Q: A tyrosine on one of the target's strands sits at the centre of this site, with a helix to one side. The target is a PAS domain-containing protein from Acetobacteraceae, possibly just one domain of it, and the binder is a 64-residue minibinder.

Target sequence: MTWLPYQRPSSLRALLRTPVLRNLHEAWSGFGSAWHLPTVDQMDAGAPDWDELSLAEVVRHQGSPAFRLVRVGAALSQRAGRPLLEEWIGAAPPHPAEDPLGGAAYAYGRCLATAKPSHEYGHFDFGDGPPLLFERLLLPLGQGLTPTHILCGAVFSGAP

Starting binder sequence: MSEKKKKRIEYALNAKGLLNFPFAEPYTKMYRKKYESYSEEKVKYLYKELRKMIGEGSEEDEEQ

Backbone model:
């Protein structure tokens, strides 16, 4: 009974509402096995559309993990109104323990710790406007069963 | 806080995957407190938009 209280690994396909995220999960599942996570190169070749994807590198500072965006799809940068590339999910090392808006640092940390997909319906709260809602899928990539990167697919909805 | 607001917050916590997950309890408490600090109107908006995103929007108001 992990971060999937209303869905199990075998039912993640049914939980994923967006065809884009279903397809992304299917590609990930096709490259992975019980012995190996998909690699970054495999997902780069296999993922159909990187415009809405982002890739974070797992960086360890004194044993504590941090996540730096090393690839950001053009549509994501455009939606954010800034490049996002090289930004940190949560905080840069040495970072304080914190709760990032939208729970991103928690979700990335959970994906790293479990080496399993992480799914969330969440929102960003900008304070002076309606929240931006999202469906987000995080997929661990790496060598063997040790994640080195986290691939993020997200679909956004709500007020403009 | 109204019962509608409580139910809507529980829905939002479940959508984030924070319910019935003891490992996440510190984050569950934090997000619950954050959502409780939202106005009734903001929680209602969040709830309705989450339902729409999840594909439950056409059945929206579970209580009439």
């Amino acid at each position: 009974m992990t971060w999937l209280p209303y869905q199990r690994p075998s039912s993640l396909r049914a939980l994923l509402r967006t065809p884009v995220l279903r397809n992304l999960h299917e590609a990930w599942s096709g490259f992975g096995s019980a012995w190996h996570l998909p690699t970054v190169d495999q997902m780069d070749a296999g993922a159909p559309d990187w415009d809405e994807l982002s890739l974070a590198e797992v960086v360890r500072h004194q044993g504590s993990p941090a996540f730096r965006l090393v690839r950001v799809g053009a549509a994501l940068s455009q939606r954010a109104g800034r490049p996002l590339l090289e930004e940190w999910i949560g905080a840069a090392p040495p970072h304080p323990a914190e709760d990032p808006l939208g729970g991103a640092a928690y979700a990335y940390g959970r994906c790293l710790a479990t080496a399993k997909p992480s799914h969330e319906y969440g929102h960003f709260d900008f304070g002076d406007g309606p929240p931006l809602l999202f469906e987000r899928l995080l997929l661990p990539l790496g060598q063997g069963l040790t994640p080195t990167h986290i691939l993020c697919g997200a679909v956004f909805s709500g007020a403009p | 806080m109204s019962e509608k607001k409580k139910k809507r917050i529980e829905y939002a916590l479940n959508a984030k995957g924070l319910l019935n997950f003891p490992f996440a309890e510190p984050y569950t408490k934090m997000y619950r407190k954050k959502y409780e600090s939202y106005s009734e109107e903001k929680v209602k908006y969040l709830y309705k938009e989450l339902r729409k995103m999840i594909g439950e929007g056409s059945e929206e108001d579970e209580e009439q």

How does the binder sit against that tyrosine?

A: Every structure and outcome here is computed, with a model's assessment of the interface standing in for an assay. The tyrosine is target Y121. The binder's first helix pairs with its backbone through A15, while the third helix covers it and nearby target L133. The binder's first loop and second helix face target Y106 and R110.

Q: Is Y31W/L50I in the binder bad news for binding?

A: Yes, predicted binding suffers. Y31, in the second helix, hydrogen-bonds to the backbone of target G103. Tryptophan lacks that hydroxyl and leans on target H123 instead. In the third helix, I50 only grazes target Y121 and L133, where leucine sits snugly. Either loss could be responsible.

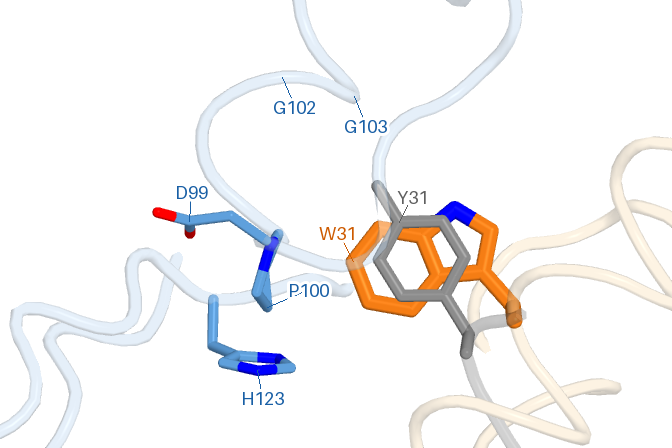
Y31W near target G103 and H123, with the old side chain gray, the new one orange and target residues blue. Here and below, any dashes link polar atoms that lie close in one sampled model; the text goes by what most predictions agree on, which may be fewer bonds.

Q: Is E49D a substitution I'd regret ordering?

A: Probably, as predicted binding gets worse. This third-helix residue keeps its charge and still meets target L133, but binder Y45 loses target P130 and P131, and binder L46 loses L133. Aspartate is shorter and less suited to helices, so it may unsettle its neighbours.

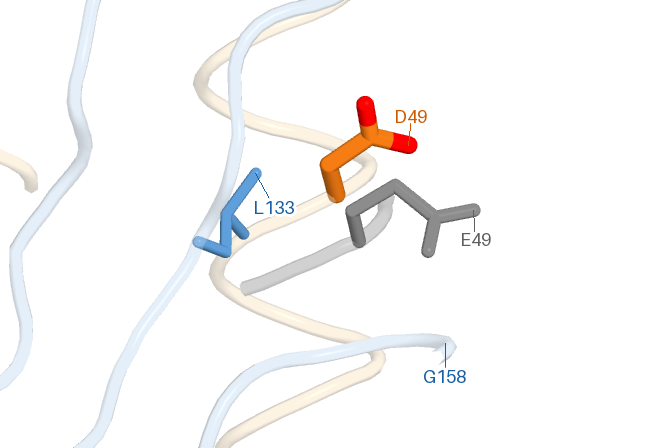
E49D beside target L133 and G158.

Q: Does binding survive A24I/L50H intact?

A: No, it weakens in the model, and the binder shifts. Loop residue A24 rests against target Y106, whereas isoleucine only brushes target R110. H50 keeps target Y121 and L133 and adds G122, but brings a polar ring to a greasy patch. The effects can't be separated.

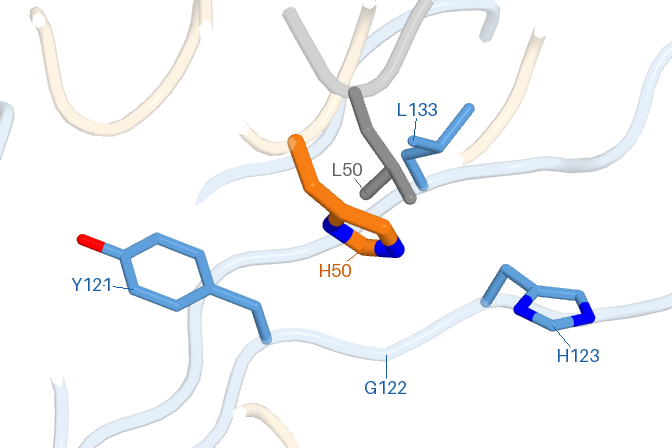
L50H among target Y121, G122, H123 and L133.

Q: True or false: relative to the best design so far, L18F/Y35N would favor binding.

A: False, it is predicted to disfavor binding heavily, and the binder can't be placed reliably. Beforehand, loop residue L18 lies against target Y106 and second-helix Y35 against target H123. Crowding at 18 or the missing ring at 35 might explain it.

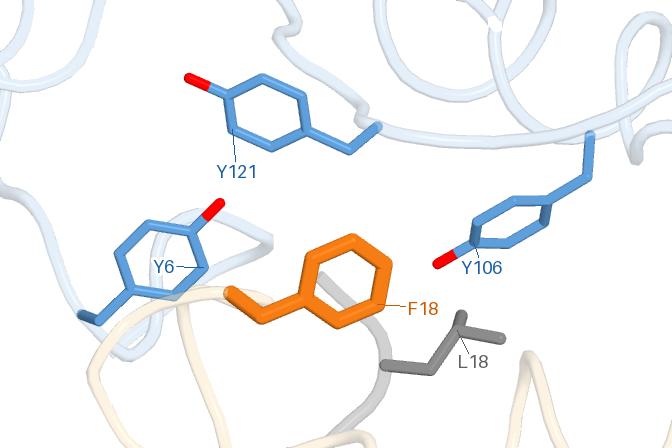
L18F, laid onto the earlier design's pose, near target Y6, Y106 and Y121.

Q: Is the K16M variant a stronger binder?

A: No, it's predicted to be weaker. K16, in the first helix, forms a salt bridge with target E120 and a hydrogen bond to the backbone of target G102. Uncharged methionine makes neither, though its backbone bonds to target Y106. Binder G17 and Y38 also lose hydrogen bonds to target R110 and H123, respectively. The starting design remains the best so far.

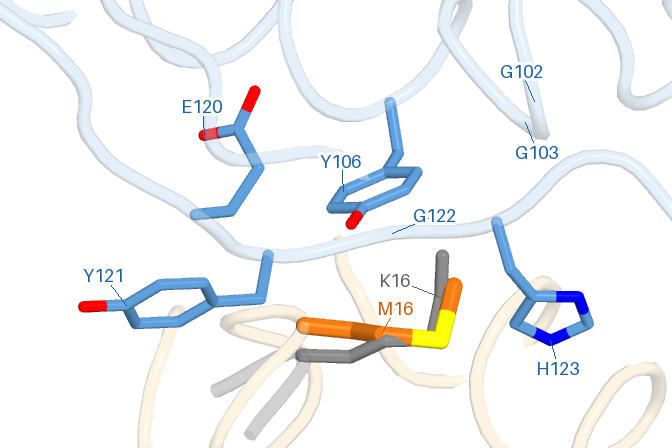
K16M near target G102, Y106 and E120.

Q: What happens when the binder carries I54F?

A: Predicted binding deteriorates sharply, with no dependable placement. I54, in the third helix, nestles against target Y121 while its backbone bonds to target R17. A rigid aromatic ring may be too large for that spot.

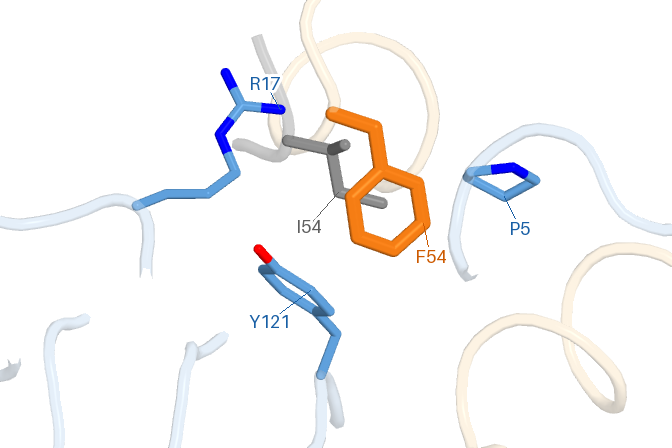
I54F near target P5, R17 and Y121.

Q: Is N14D/K16A bad news?

A: No, good news: predicted binding rises. In the first helix, D14 keeps asparagine's contact with target Y6 and adds a backbone hydrogen bond to target R8. A16 gives up the salt bridge and hardly reaches target E120 or Y121, so that bridge appears dispensable here. Neither substitution can take sole credit, and both carry forward in the best design so far.

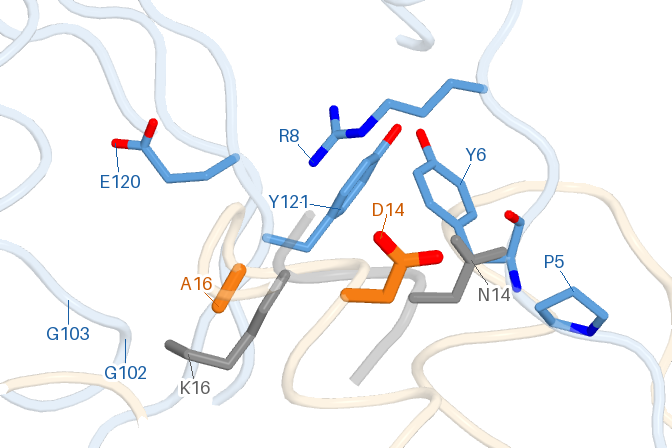
N14D and K16A near target Y6, R8, E120 and Y121.

Q: Would I regret ordering F23E?

A: Not really, as predicted binding is about the same. In this pose either side chain at this loop position only skims target Y106, so there seems little to lose. Binder Y31 gains a hydrogen bond to target D99 without evident benefit. F23 stays.

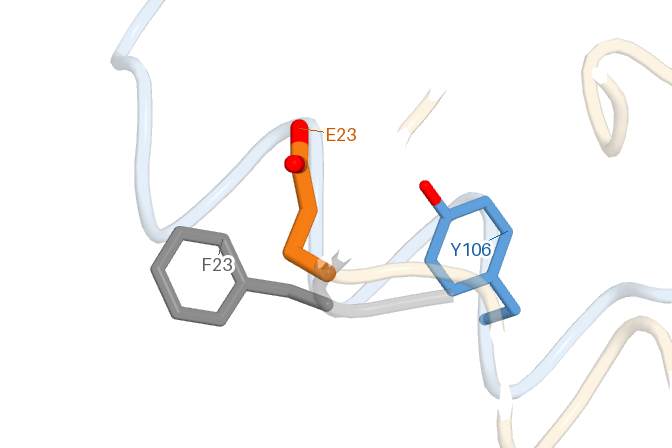
F23E near target Y106.

Q: Does binding come through K4R/A16M intact?

A: No, it weakens greatly in the prediction. Position 4, in the first helix, has no lasting target contact with either side chain. M16 stretches loosely along target G102, Y106 and E120 through H123. Binder Y38 loses its hydrogen bond to target H123, while binder Y35 gains one. Position 16 is the likelier cause, though this pair doesn't isolate it.

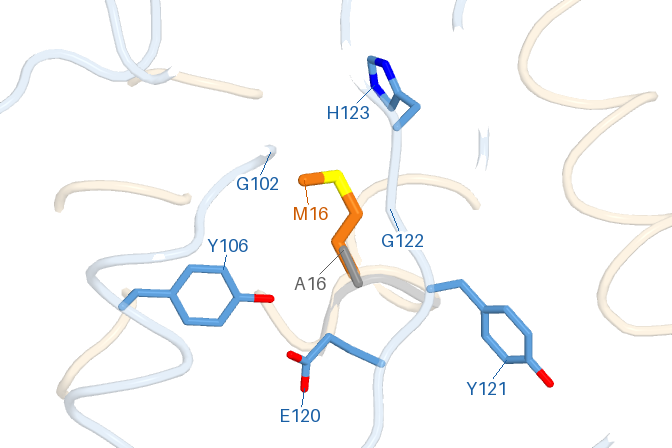
A16M near target G102, Y106, E120 and H123.

Q: True or false: R8M/L50G would favor binding over the best design so far.

A: False, the predicted loss is large, and the model finds no convincing arrangement. Binder R8, in the first helix, makes no persistent target contact, but L50 covers target L133. Glycine removes that hydrophobic cover and tends to loosen helices, making it the more plausible culprit.

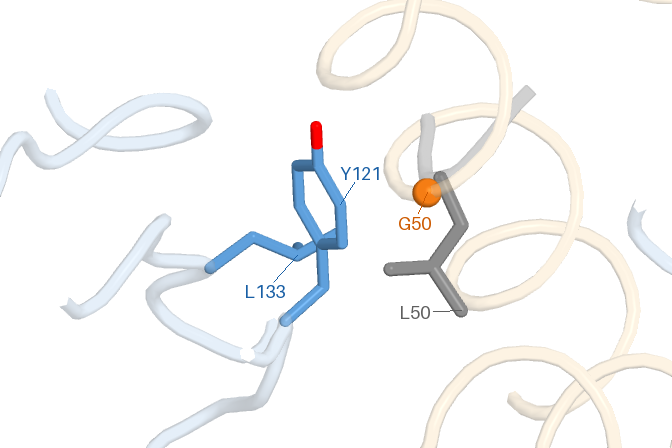
L50G, laid onto the earlier design's pose, near target Y121 and L133.

Q: Is the variant with A16M alone a stronger binder?

A: No, it's predicted to be much weaker, so this substitution suffices without K4R. Methionine again makes only glancing contacts. Target H123 again trades its hydrogen bond from binder Y38 to Y35, and Y38 also stops resting on target D125. The longer side chain seems to disturb the neighbouring interface.

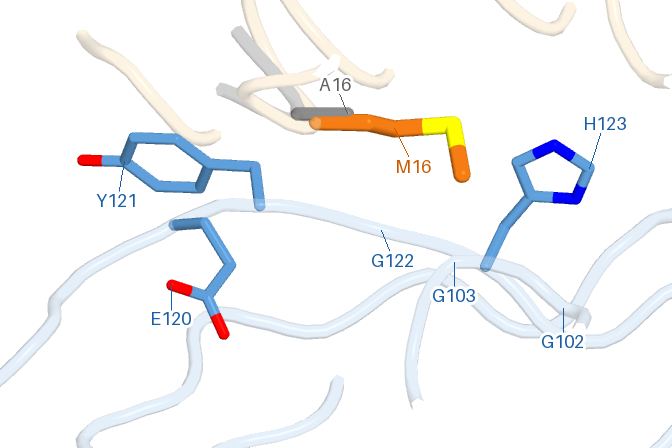
A16M near target G102, E120, Y121 and H123.

Q: What happens to binding with F21D?

A: It is predicted to improve. Loop residue F21 only brushes target Y106 and R110, whereas aspartate sits against R110 and forms a salt bridge, a natural match for that positive charge. The binder also shifts: Y11 and D14 leave target Y6 for target L12, and D14 hydrogen-bonds to target S10. Both bridge and shift may contribute. F21D joins N14D/K16A in the best design so far.

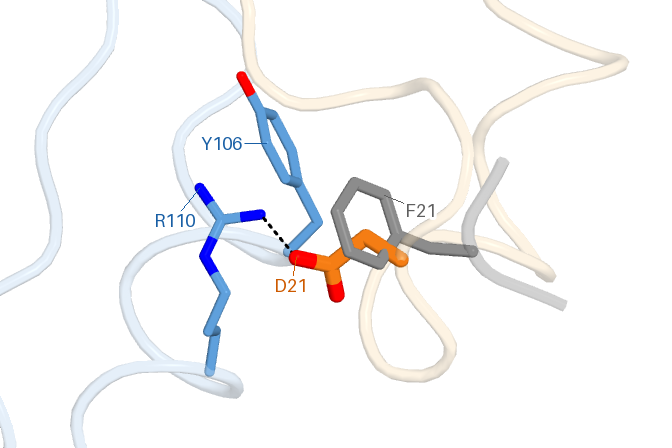
F21D beside target Y106 and R110.

Q: Is F23R/L50M bad news?

A: Yes, predicted binding suffers badly. In the current pose, F23 lies across R110, A113 and T114 on the target's helix. Arginine largely loses that footing and may be repelled by R110, while M50 still meets target L133. The binder shifts and forfeits its contacts with target S10 and L12. Position 23 looks more responsible, but isn't isolated.

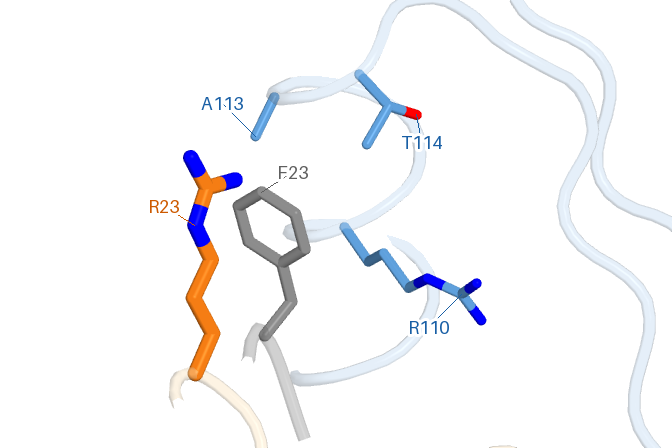
F23R near target R110, A113 and T114.

Q: Would I regret ordering Y35Q/Y45I?

A: Probably, since predicted binding gets far worse and the binder's position becomes uncertain. Y35 rests on target H123, and third-helix Y45 on target loop residues P130 and P131. Flat aromatic rings suit both histidine and proline, and this candidate removes both rings, so either could matter.

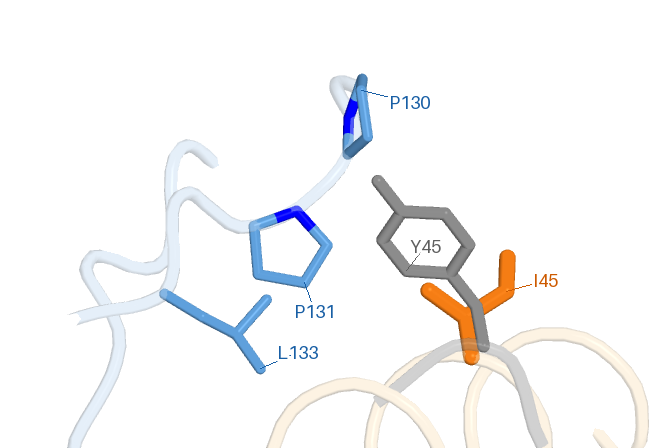
Y45I, laid onto the earlier design's pose, near target P130, P131 and L133.

Q: Does binding survive A16N/Y45F?

A: No, it weakens in the model. N16 keeps alanine's backbone hydrogen bond to target Y106 and adds backbone pairing with target Y121. F45 still covers the target's two prolines. These contacts don't explain the decline.

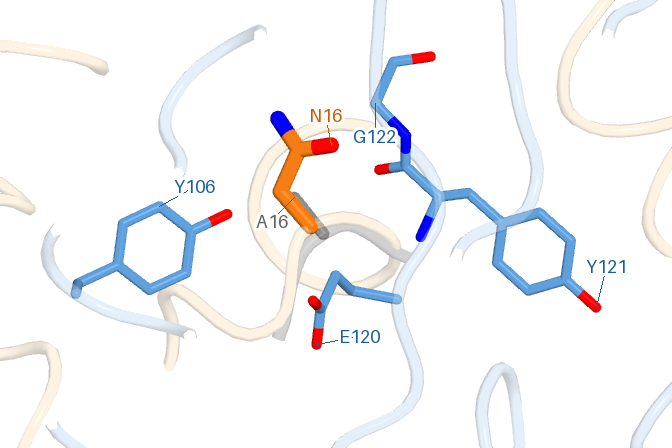
A16N near target Y106, E120, Y121 and G122.

Q: True or false: F23E would favor binding relative to the present best design so far.

A: False, it is now predicted to disfavor binding. Glutamate leaves target R110, A113 and T114 and only skims Y106. The binder shifts, losing target S10 and L12. The same substitution is neutral before F21D, probably because the phenylalanine has so little contact in that earlier pose.

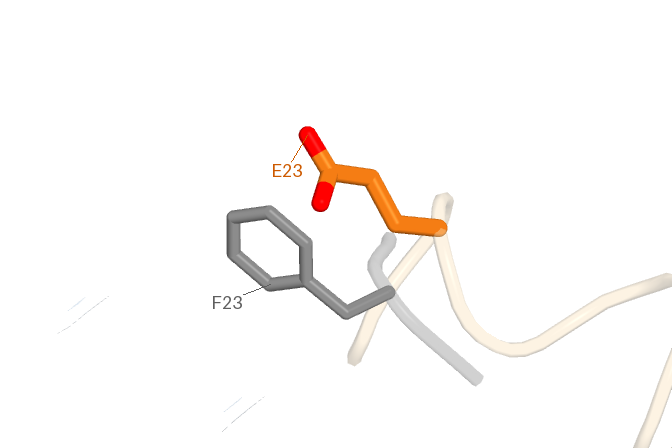
F23E, with the old binder laid onto the new pose and no target residue close enough to draw.

Q: Is the Y27R variant a stronger binder?

A: No, it's predicted to be far weaker. Y27, in the second helix, covers target A105 and Y106, and arginine retains only Y106. The binder moves and again loses target S10 and L12. A flexible, charged chain seems a poor replacement for a ring on this largely nonpolar surface.

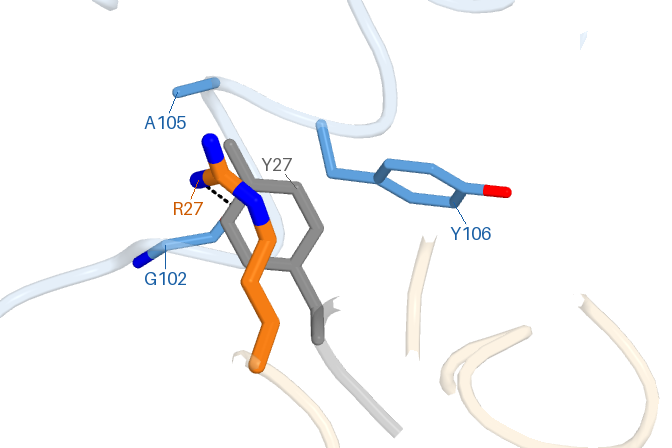
Y27R near target G102, A105 and Y106.

Q: What happens when the binder carries A15G/L50I?

A: Predicted binding deteriorates. G15 preserves the backbone pairing with target Y121 but lacks the methyl group that rests against it. I50 still contacts target L133, and new contacts elsewhere don't compensate. The missing methyl could matter, as could isoleucine's different shape.

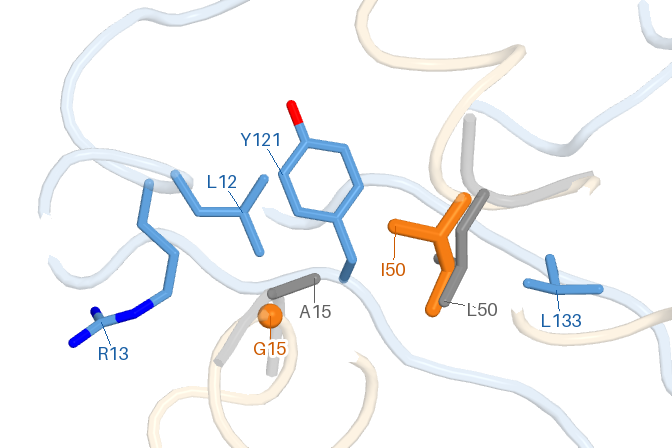
A15G and L50I near target L12, R13, Y121 and L133.

Q: Is A16M bad news with D21 in place?

A: Yes, predicted binding again suffers heavily. The backbone bond to target Y106 survives, but binder Y38 loses its hydrogen bond to target H123 and its snug fit against D125, and binder K42 leaves target P131. Methionine appears to disrupt the same region in either background.

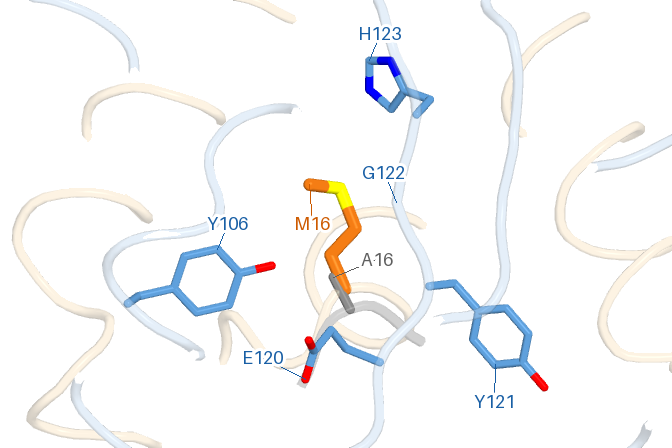
A16M near target Y106, E120, Y121 and H123.

Q: Which design is best overall?

A: The one carrying N14D/K16A/F21D, whose predicted binding is far better than the start's, with a confidently modelled interface.

Final binder sequence: MSEKKKKRIEYALDAAGLLNDPFAEPYTKMYRKKYESYSEEKVKYLYKELRKMIGEGSEEDEEQ

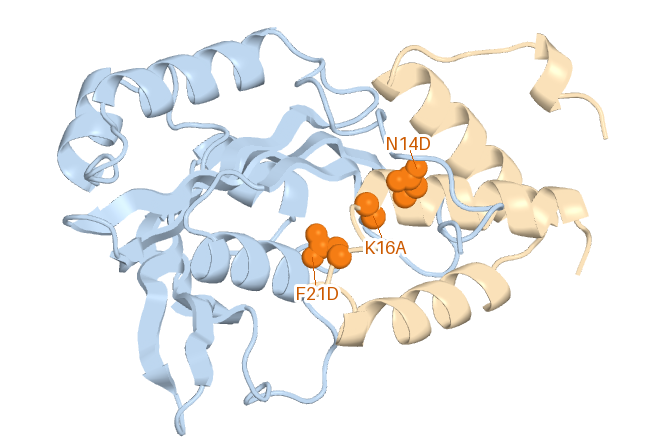
The whole final complex, with the target pale blue, the binder pale orange and side chains that differ from the start as orange spheres.

Q: What does this target want from a binder?

A: Along the target's strands, the predictions favor backbone pairing with Y121 from binder A15, and hydrophobic cover for Y121 and L133 from binder L46, L50, M53 and I54. Phenylalanine at 54 and aspartate in place of E49 are disfavored. Every candidate replacing L50 fares worse, though each carries another substitution.

At the target's helix, they favor an acid at binder 21 opposite R110, phenylalanine at 23 once that acid is present, and tyrosine at 27 over A105 and Y106. Charged replacements at 23 and 27 are best avoided in this pose.

In the binder's first helix, they favor aspartate at 14 together with alanine at 16. Methionine at 16 is disfavored in every background, and each time binder Y38 loses its hydrogen bond to target H123.

Around the edge, the favored design keeps binder Y31 bonded to target G103, Y35 and Y38 at target H123, K34 and K42 paired with target D125, and Y45 over target P130 and P131. None of these is varied alone, so their individual weight is uncertain, but the predictions favor leaving them in place.